Editing an antibody Fv against a Paraburkholderia DUF6566 protein

The target is a DUF6566 domain-containing protein from Paraburkholderia, possibly just one domain of it.

Target sequence: MSDVTKESWKGHVIHIRTIPVRQIVTRMSTPDGYIAIVRIDQNDELLADWHLPRFSERWTSAAEAQRDAVEYAVKLIDRGVLGAIEAQGALAT

Starting Fv, numbered sequentially along each chain, with H: marking heavy-chain residues, L: light-chain residues and no prefix the target's: VH: QVQLKQSGPGLVQPSQSLSITCTVSGFSLTDSLVHWVRQSPGKGLEWLGLIHYGGFDYYSPAFISRLSISEDNSKSQVFFKMNSLQADDTAIYFCARQYKFNLSLPMNYWGQGTSVTVSS VL: DIVMTQSQKFMSTTVGDRVSITCKASQNYSDFLAWYQQKPGQSPKLLIYSASKRYTGVPDRFTGSGSGTDFTLTISNMQSEDLADYFCQQSDLGLLATFGGGTKLEIK

Here is the predicted structure of the unmutated complex.
């Protein structure tokens, strides 16, 4: 809800949601990592539905997860097709 | 073809730990989220948590204090461990796969289930 | 935080009937809604995702509809193999699944 952000790049809208994750290594551990999921639209049409980027990582802050997701999406848009192909691959199985 | 095959004990004594191994084939753990879900007559289907290879694990708040999920990609295996079992943890436990590159498609491949009884 | 409610736990039907199973979410949180079918001794099988999209291999007599908080699975021309439990499930973008209590279809 409140952690979904939008960015614009070359006529695309990049939607990013950061999600706090908890890794239990010990009983006393607290959640301290963030991941980002991405959706990309162009002209109100879906190009890539919500997905985890190809090289998803757990980041120490929401801001870092956000920046990495933007960089991922910008690169995907600049190359033209990679995100849509990866997102569509799930339906082939 | 996609398969998830589960192993683990069927009978567990109170306060002991439950361990289940989910062995996968026909897909890569690196493009997947593996979820764990249990089913009991009293509580129905309950989502327990998930693991993403090399990235993260994520747990239901109700189970986070006693649940751990881990993996060994070289053996195509995901491991579920839950501590301090009690009678109301009696359930069928499932592992299930979701493709990470389209999250609108939910868990679509499921293991056969592991029936777990916690003796009183 | 989503509570998924299937208000009818049992529904009686006959072969050939049209059956509608409802699911209500406690919050207008996400439209990532799925329907699963489960027969005794089997794992859940995905029928519908994204509220209305039919999963591969699912007969077209299964139709999902609804948005926001109110969702319906409709089975037209009920077949004997459709006698099963049906569960709705909503997730926070695939990562935090919540299931409805289920609806069991029975023969009249």
């Amino acid at each position: 809800m409140s952690d979904v952000t939008k960015e614009s790049w070359k006529g695309h809208v990049i939607h990013i949601r950061t999600i706090p994750v908890r890794q239990i290594v010990t009983r006393m551990s607290t959640p301290d990592g963030y991941i980002a999921i991405v959706r990309i639209d162009q002209n109100d049409e879906l190009l890539a539905d919500w997905h985890l980027p190809r090289f998803s990582e757990r980041w120490t802050s929401a801001a870092e997860a956000q920046r990495d997701a933007v960089e991922y999406a910008v690169k995907l848009i600049d190359r033209g097709v990679l995100g849509a192909i990866e997102a569509q691959g799930a339906l082939a199985t | 073809q996609v398969q998830l095959k589960q192993s683990g004990p069927g009978l567990v004594q109170p306060s002991q730990s439950l361990s289940i191994t989910c062995t996968v084939s026909g897909f890569s753990l690196t493009d997947s989220l593996v979820h764990w879900v249990r089913q009991s007559p009293g509580k129905g289907l309950e989502w327990l948590g998930l693991i993403h290879y090399g990235g993260f694990d994520y747990y239901s708040p109700a189970f986070i204090s006693r649940l751990s999920i881990s993996e060994d990609n070289s053996k195509s295996q995901v491991f579920f461990k839950m501590n301090s079992l009690q009678a109301d943890d009696t359930a069928i436990y499932f592992c299930a796969r979701q493709y990470k590159f389209n999250l609108s498609l939910p868990m679509n491949y499921w293991g056969q289930g592991t029936s777990v009884t916690v003796s009183s | 935080d989503i509570v998924m409610t299937q208000s009818q736990k049992f529904m009686s039907t006959t072969v050939g009937d049209r059956v509608s199973i409802t699911c209500k979410a406690s919050q207008n949180y996400s439209d990532f809604l799925a329907w699963y079918q489960q027969k005794p001794g089997q794992s859940p099988k995905l029928l519908i995702y994204s509220a209305s999209k039919r999963y591969t291999g699912v007969p077209d007599r299964f139709t999902g509809s609804g948005s926001g908080t109110d969702f319906t699975l409709t089975i037209s021309n009920m077949q004997s193999e459709d006698l099963a439990d049906y569960f709705c499930q909503q997730s926070d973008l695939g990562l935090l699944a919540t299931f409805g209590g289920g609806t069991k279809l029975e023969i009249k």

Every structure, gain, loss and tie described here is a computational estimate rather than a measurement.

Round 1 tries L:Lys53Arg in CDR-L2, and where this edit is made, predicted affinity is preserved. The lysine has no consistent partner on the target, and the arginine only grazes Asp49. Trading one positive charge for another at the rim seems to matter little, so the starting design remains the parent sequence.

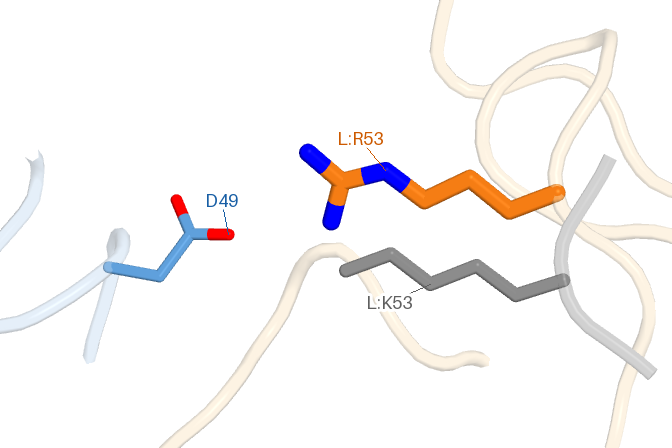
L:Lys53Arg beside target Asp49, with the old side chain in gray, the new one in orange and the target in blue. Throughout, dashed lines are the polar contacts of just the one model drawn; the description keeps to bonds found in a majority of the models.

Round 2 combines H:Gly55Gln, H:Phe101Lys and L:Tyr29Gln, which in silico should lower affinity. In CDR-H3, H:Phe101 lies against target His51 and Arg54. The lysine gives up His51 and brings its positive charge close to Arg54, while H:Lys100 loses its hydrogen bond to the Arg54 backbone. H:Gln55 only brushes Ser56, Glu57 and Arg58, and L:29 has no lasting contact either way. Repulsion is a plausible cause, though the edits are not separated.

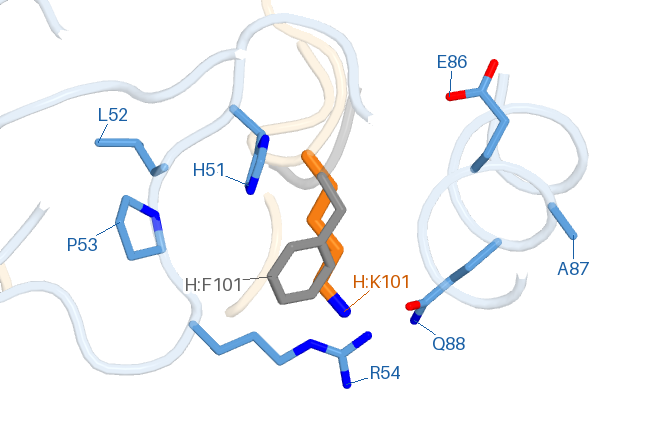
H:Phe101Lys with target His51, Leu52, Pro53 and Arg54.

Round 3 makes L:Tyr55Trp in CDR-L2, and the variant is predicted to associate with the target about as readily as the parent sequence. The larger ring rests on Thr93, which the tyrosine scarcely reaches. That is the target's C-terminal residue, and a possibly mobile chain end may offer little reward. The edit is not kept.

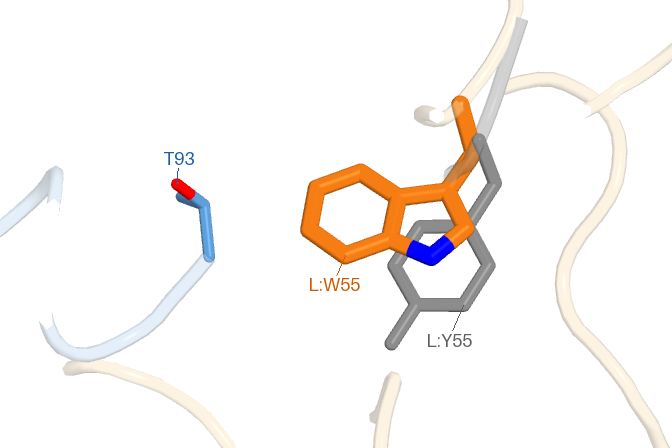
L:Tyr55Trp with target Thr93.

In round 4, with H:Phe101His present, the binder's modelled hold loosens sharply. No reliable binding arrangement emerges, so there are no new contacts to read. Histidine is still a flat ring, but smaller and more polar, which suggests that the surface formed by target His51 and Arg54 prefers phenylalanine's broad nonpolar face.

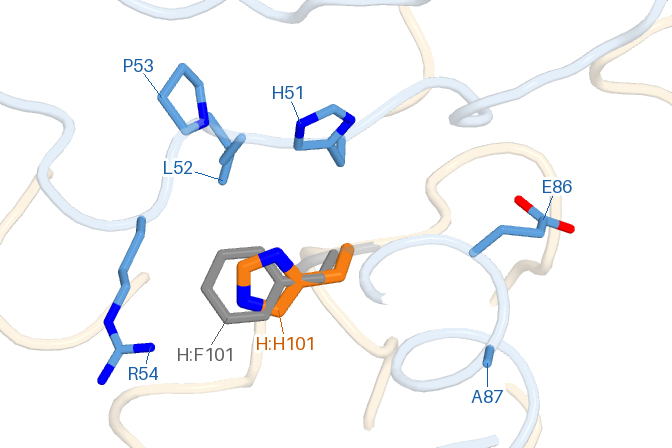
H:Phe101His with target His51, Leu52, Pro53 and Arg54.

Round 5 brings H:Phe56Met, which weakens predicted binding. This CDR-H2 phenylalanine covers a hydrophobic patch of target Val21, Ile35 and Leu52, whereas methionine retains only Ile35. H:His52 picks up Leu52 as H:Leu33 lets go of it. A slim, flexible chain apparently cannot span the patch as the ring does.

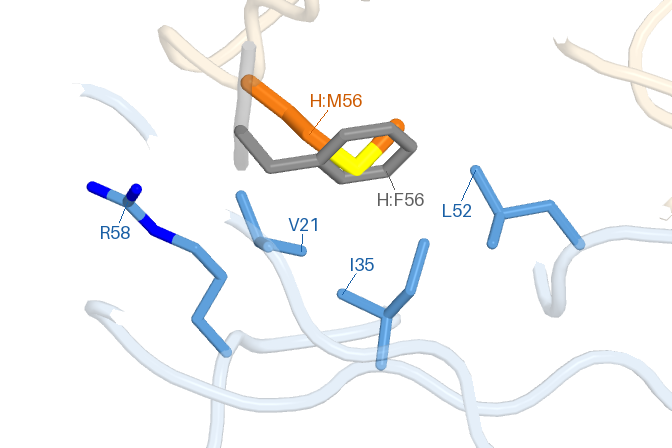
H:Phe56Met with target Val21, Ile35 and Leu52.

Round 6 changes CDR-H3 with H:Tyr99Gly, H:Phe101Leu and H:Leu103Pro, and where these are made, computed affinity falls steeply. The complex cannot be modelled with confidence. In the parent sequence, H:Tyr99 meets target Gly89, and H:Leu103 nestles against Ile37, Trp50 and His51 while hydrogen bonding to Trp50, backbone to backbone. Proline has no amide hydrogen and restricts the loop, so it could disrupt that pairing, but both aromatic rings disappear at the same time.

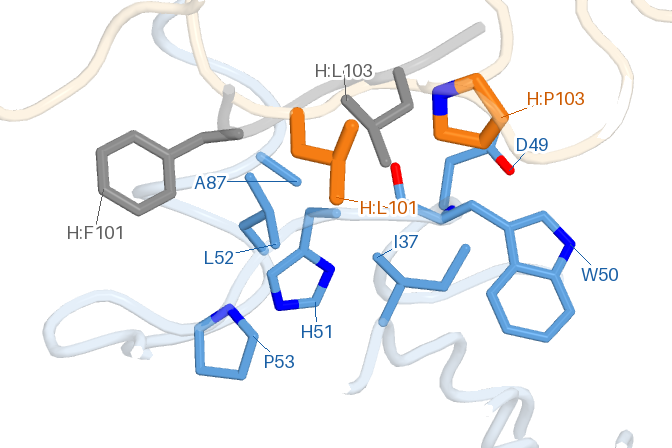
H:Phe101Leu and H:Leu103Pro, laid onto the parent sequence's pose, with target Ile37, Trp50, His51 and Leu52.

Round 7 tries H:Ser32Tyr in CDR-H1, which in silico should raise affinity. Neither residue makes a persistent contact with the target. Elsewhere H:Tyr58 gains Ile19, H:Tyr99 leaves Gly89, and the hydrogen bonds from H:Ser104 to Asp49 and H:Tyr109 to the Thr93 backbone go. These contacts do not explain the gain; an indirect effect on loop shape is only a guess. The variant becomes the parent sequence.

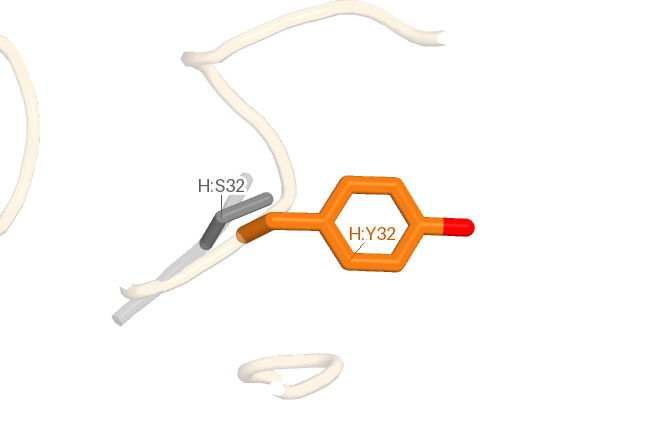
H:Ser32Tyr, with no target residue near enough to draw.

Round 8 combines H:Gly55Val, H:Tyr99Asp and L:Leu93Asn, and the variant is predicted to associate more readily than the parent sequence. The valine gives CDR-H2 a side chain to set against target Glu57. H:Tyr99, by now hydrogen bonded to Gln88, becomes an aspartate with no regular partner. In CDR-L3, the leucine leans on Arg17, Ile37 and Trp50, whereas the asparagine hydrogen bonds to Arg17 and lies against Ile19 and Ile37. A small amide plausibly suits this boundary between charged and nonpolar surface.

Around these edits, L:Asp31 gains a salt bridge to Arg39 while L:Asp92 loses its own to Arg17. H:Ser104 recovers Asp49, and H:Ile64 reaches Gln23. No single edit can take the credit, and all three pass into the new parent sequence.

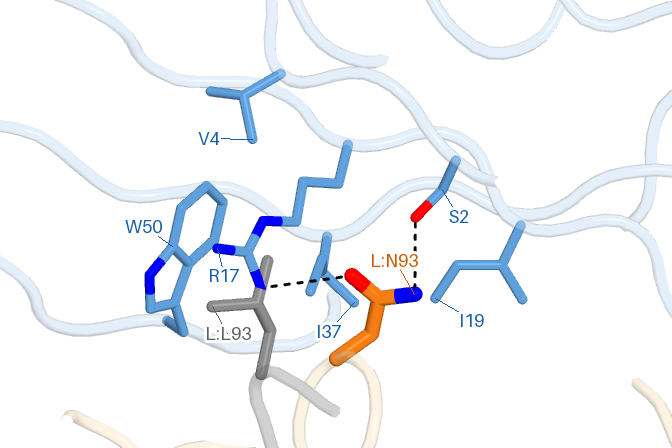
L:Leu93Asn with target Arg17, Ile19, Ile37 and Trp50.

In round 9, with H:Leu103Thr present, the predicted hold on the target loosens. Threonine keeps the backbone pairing with Trp50 and adds a hydrogen bond to that backbone, but forfeits leucine's packing against Ile37, Trp50 and His51. L:Asn93 also loses Ile37. New contacts elsewhere, including a salt bridge from L:Lys53 to Asp49, do not compensate, which suggests that this site needs nonpolar filling.

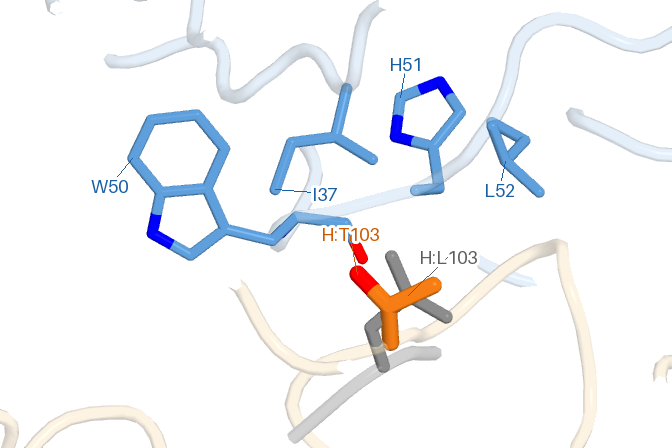
H:Leu103Thr with target Ile37, Trp50, His51 and Leu52.

Round 10 brings H:Val55Arg, H:Tyr58Met and H:Phe101Asp, which together weaken computed binding. The arginine forms a salt bridge with target Glu57 and touches target Phe55, and the methionine keeps the tyrosine's contact with Val21. In the current parent sequence, H:Phe101 sits against Arg54, Leu91 and Ala92, with a backbone hydrogen bond to Gln88; aspartate merely skims His51 and Leu52. H:Lys100 loses its bond to Arg54, leaving like charges close together, and L:Asn93 loses Arg17 and Ile37. The missing ring is my main suspect, as even an opposite charge fails to engage Arg54.

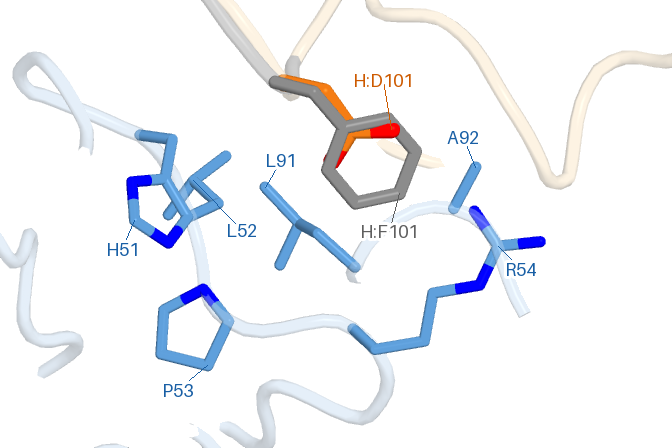
H:Phe101Asp with target His51, Leu52, Arg54, Leu91 and Ala92.

Round 11 tries H:Leu103Phe, and where this edit is made, predicted affinity slips. The ring retains target Ile37, Trp50 and the backbone pairing, but trades His51 for Leu52. Meanwhile H:Leu33 and H:Phe56 both lose Leu52, so the extra bulk seems to displace the binder's own neighbours. Taken with the threonine, this suggests that size matters here as well as hydrophobicity.

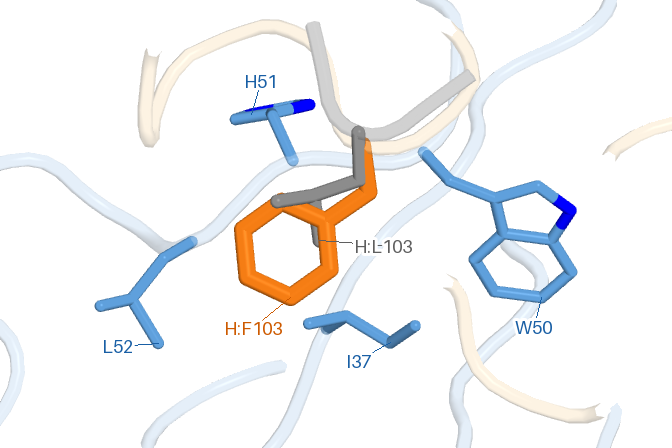
H:Leu103Phe with target Ile37, Trp50, His51 and Leu52.

Round 12 makes H:Lys100Phe, which in silico should lower affinity. Both residues lie against target Leu52 and pair with its backbone, but only lysine hydrogen bonds to the Arg54 backbone. L:Asn93 also loses Arg17 and Ile37. The lysine appears to do two jobs, its carbon chain supplying nonpolar contact and its amino group a donor that phenylalanine lacks.

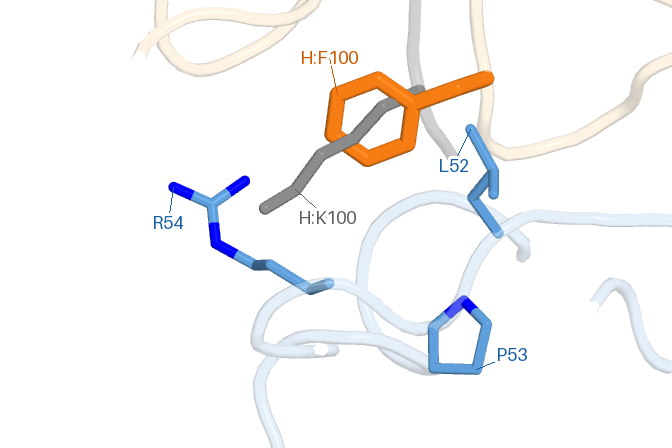
H:Lys100Phe with target Leu52, Pro53 and Arg54.

Round 13 combines H:Tyr58Ser, H:Phe101Trp and H:Leu103Pro, and the variant is predicted to associate far less readily than the parent sequence. It finds no dependable position on the target. Serine removes the ring that covers Val21, tryptophan enlarges the one beside Arg54, and proline again threatens the Trp50 backbone pairing. We therefore cannot tell whether tryptophan alone would fit.

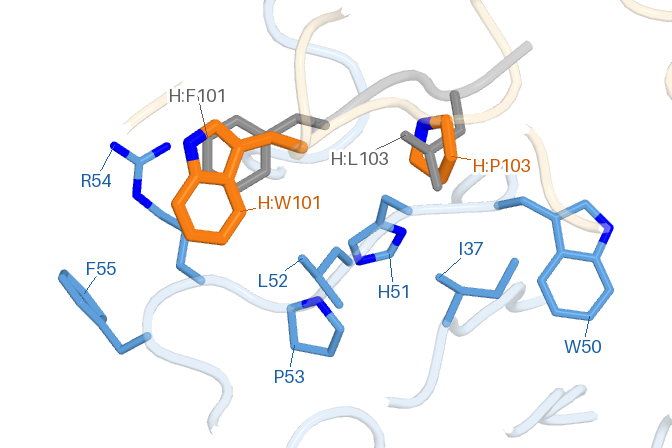
H:Phe101Trp and H:Leu103Pro with target Ile37, Trp50, His51 and Arg54.

In round 14, with L:Asp31Glu present in CDR-L1, the modelled grip stays about the same. Aspartate forms a salt bridge with target Arg39; the longer glutamate pairs with Arg17 instead and hydrogen bonds to Trp50. With both arginines in reach, one ion pair seems to stand in for the other. The parent sequence keeps its aspartate.

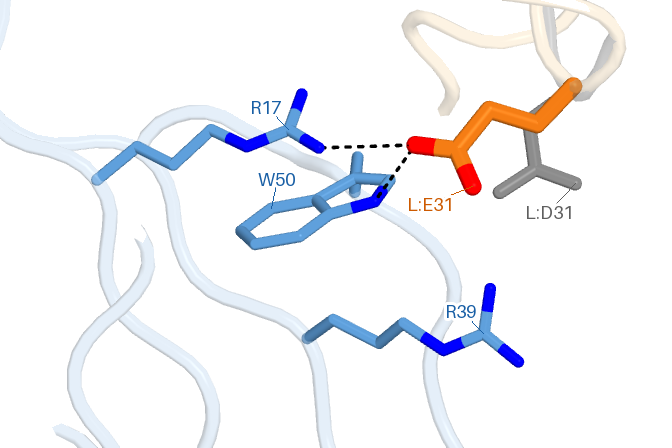
L:Asp31Glu with target Arg17, Arg39 and Trp50.

Round 15 brings H:Phe101Thr, H:Leu103Trp and L:Asn93Ser, which greatly weaken predicted binding. The tryptophan keeps the backbone pairing and spreads across target Ile19, Ile35, Ile37, Trp50 and Leu52, but the binder shifts. As with phenylalanine at H:103, H:Leu33 and H:Phe56 lose Leu52. The threonine makes only glancing contacts, and the serine holds Arg17 and Ile19 but not Ile37. Crowding at one site and underfilling at another probably both contribute.

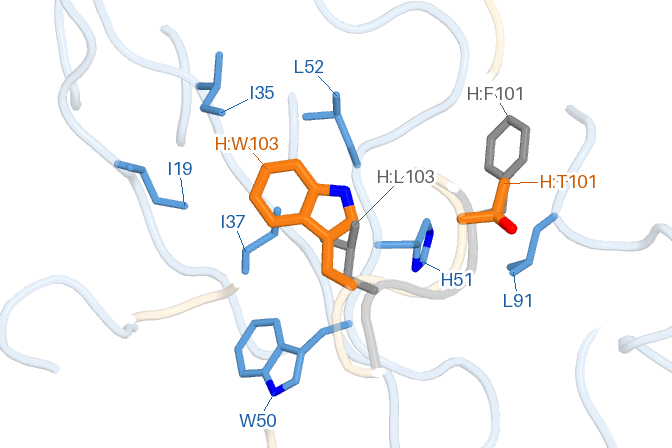
H:Leu103Trp and H:Phe101Thr with target Ile19, Ile35, Ile37, Trp50, Leu52 and Leu91.

Round 16 combines H:Phe101Leu, H:Asn102Gly and H:Leu103Ile, and where these are made, computed affinity drops sharply. No trustworthy complex results. H:Asn102 touches the target only lightly, but glycine could make the loop floppier, while leucine removes the ring beside Arg54 and isoleucine moves a branch next to the backbone that pairs with Trp50. Whichever matters most, keeping H:101 and H:103 hydrophobic is not sufficient here.

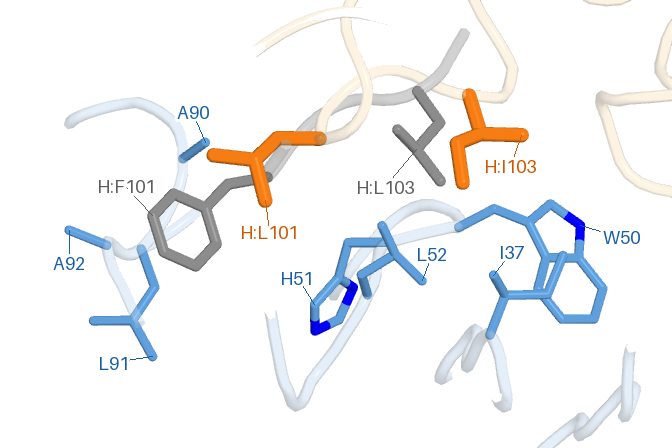
H:Phe101Leu and H:Leu103Ile with target Ile37, Trp50, His51, Leu52, Leu91 and Ala92.

Round 17 combines H:Tyr58Lys, H:Phe101Leu and H:Leu103Pro, which in silico should lower affinity drastically. The placement on the target is again uncertain. Lysine puts a charge where tyrosine covers Val21, and the other edits disturb the CDR-H3 residues facing Arg54 and Trp50. Every variant with this proline fares very poorly, though each also replaces H:Phe101, a change that can be enough by itself.

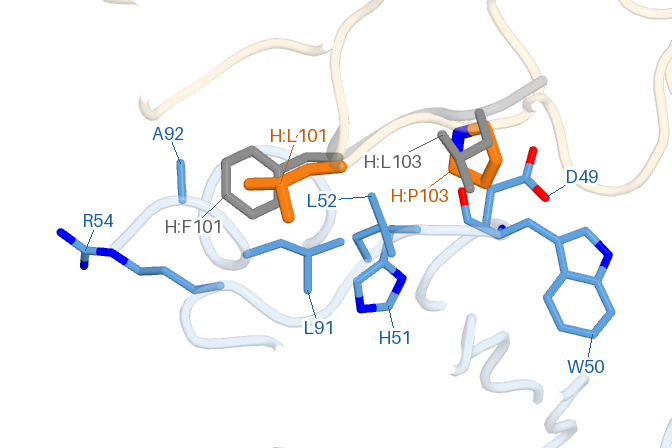
H:Phe101Leu and H:Leu103Pro, laid onto the parent sequence's pose, with target Trp50, His51, Leu52, Arg54 and Leu91.

The best design overall is the one from round 8, carrying H:Ser32Tyr, H:Gly55Val, H:Tyr99Asp and L:Leu93Asn. It is predicted to bind far better than the starting design, with moderate confidence in the modelled interface.

Final sequence: VH: QVQLKQSGPGLVQPSQSLSITCTVSGFSLTDYLVHWVRQSPGKGLEWLGLIHYGVFDYYSPAFISRLSISEDNSKSQVFFKMNSLQADDTAIYFCARQDKFNLSLPMNYWGQGTSVTVSS VL: DIVMTQSQKFMSTTVGDRVSITCKASQNYSDFLAWYQQKPGQSPKLLIYSASKRYTGVPDRFTGSGSGTDFTLTISNMQSEDLADYFCQQSDNGLLATFGGGTKLEIK

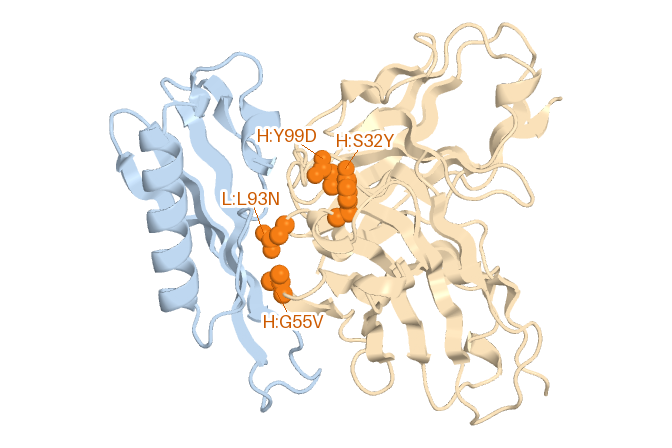
The whole final complex, with the target pale blue, the binder pale orange and the side chains that differ from the start as orange spheres.

Above all, the predictions favor a CDR-H3 that pairs with the target backbone at Trp50 and Leu52. Along it, they favor lysine at H:100 to reach the Arg54 backbone, phenylalanine at H:101 against Arg54, Leu91 and Ala92, and a medium-sized aliphatic leucine at H:103 against Ile37, Trp50 and His51. Beside it, the patch of Val21, Ile35 and Leu52 is best served by an aromatic ring at H:56.

Around that core, the preferred design offers an acid at L:31, either aspartate or glutamate, to the target's arginines. It also has tyrosine at H:32 for reasons unclear, and valine at H:55, aspartate at H:99 and asparagine at L:93, which are supported only as a set. The predictions argue against polar or charged replacements at H:101, against smaller polar or bulkier residues at H:103, and probably against proline there. Extra contacts at the rim bring little predicted benefit, and none of those seen makes up for disturbing the core.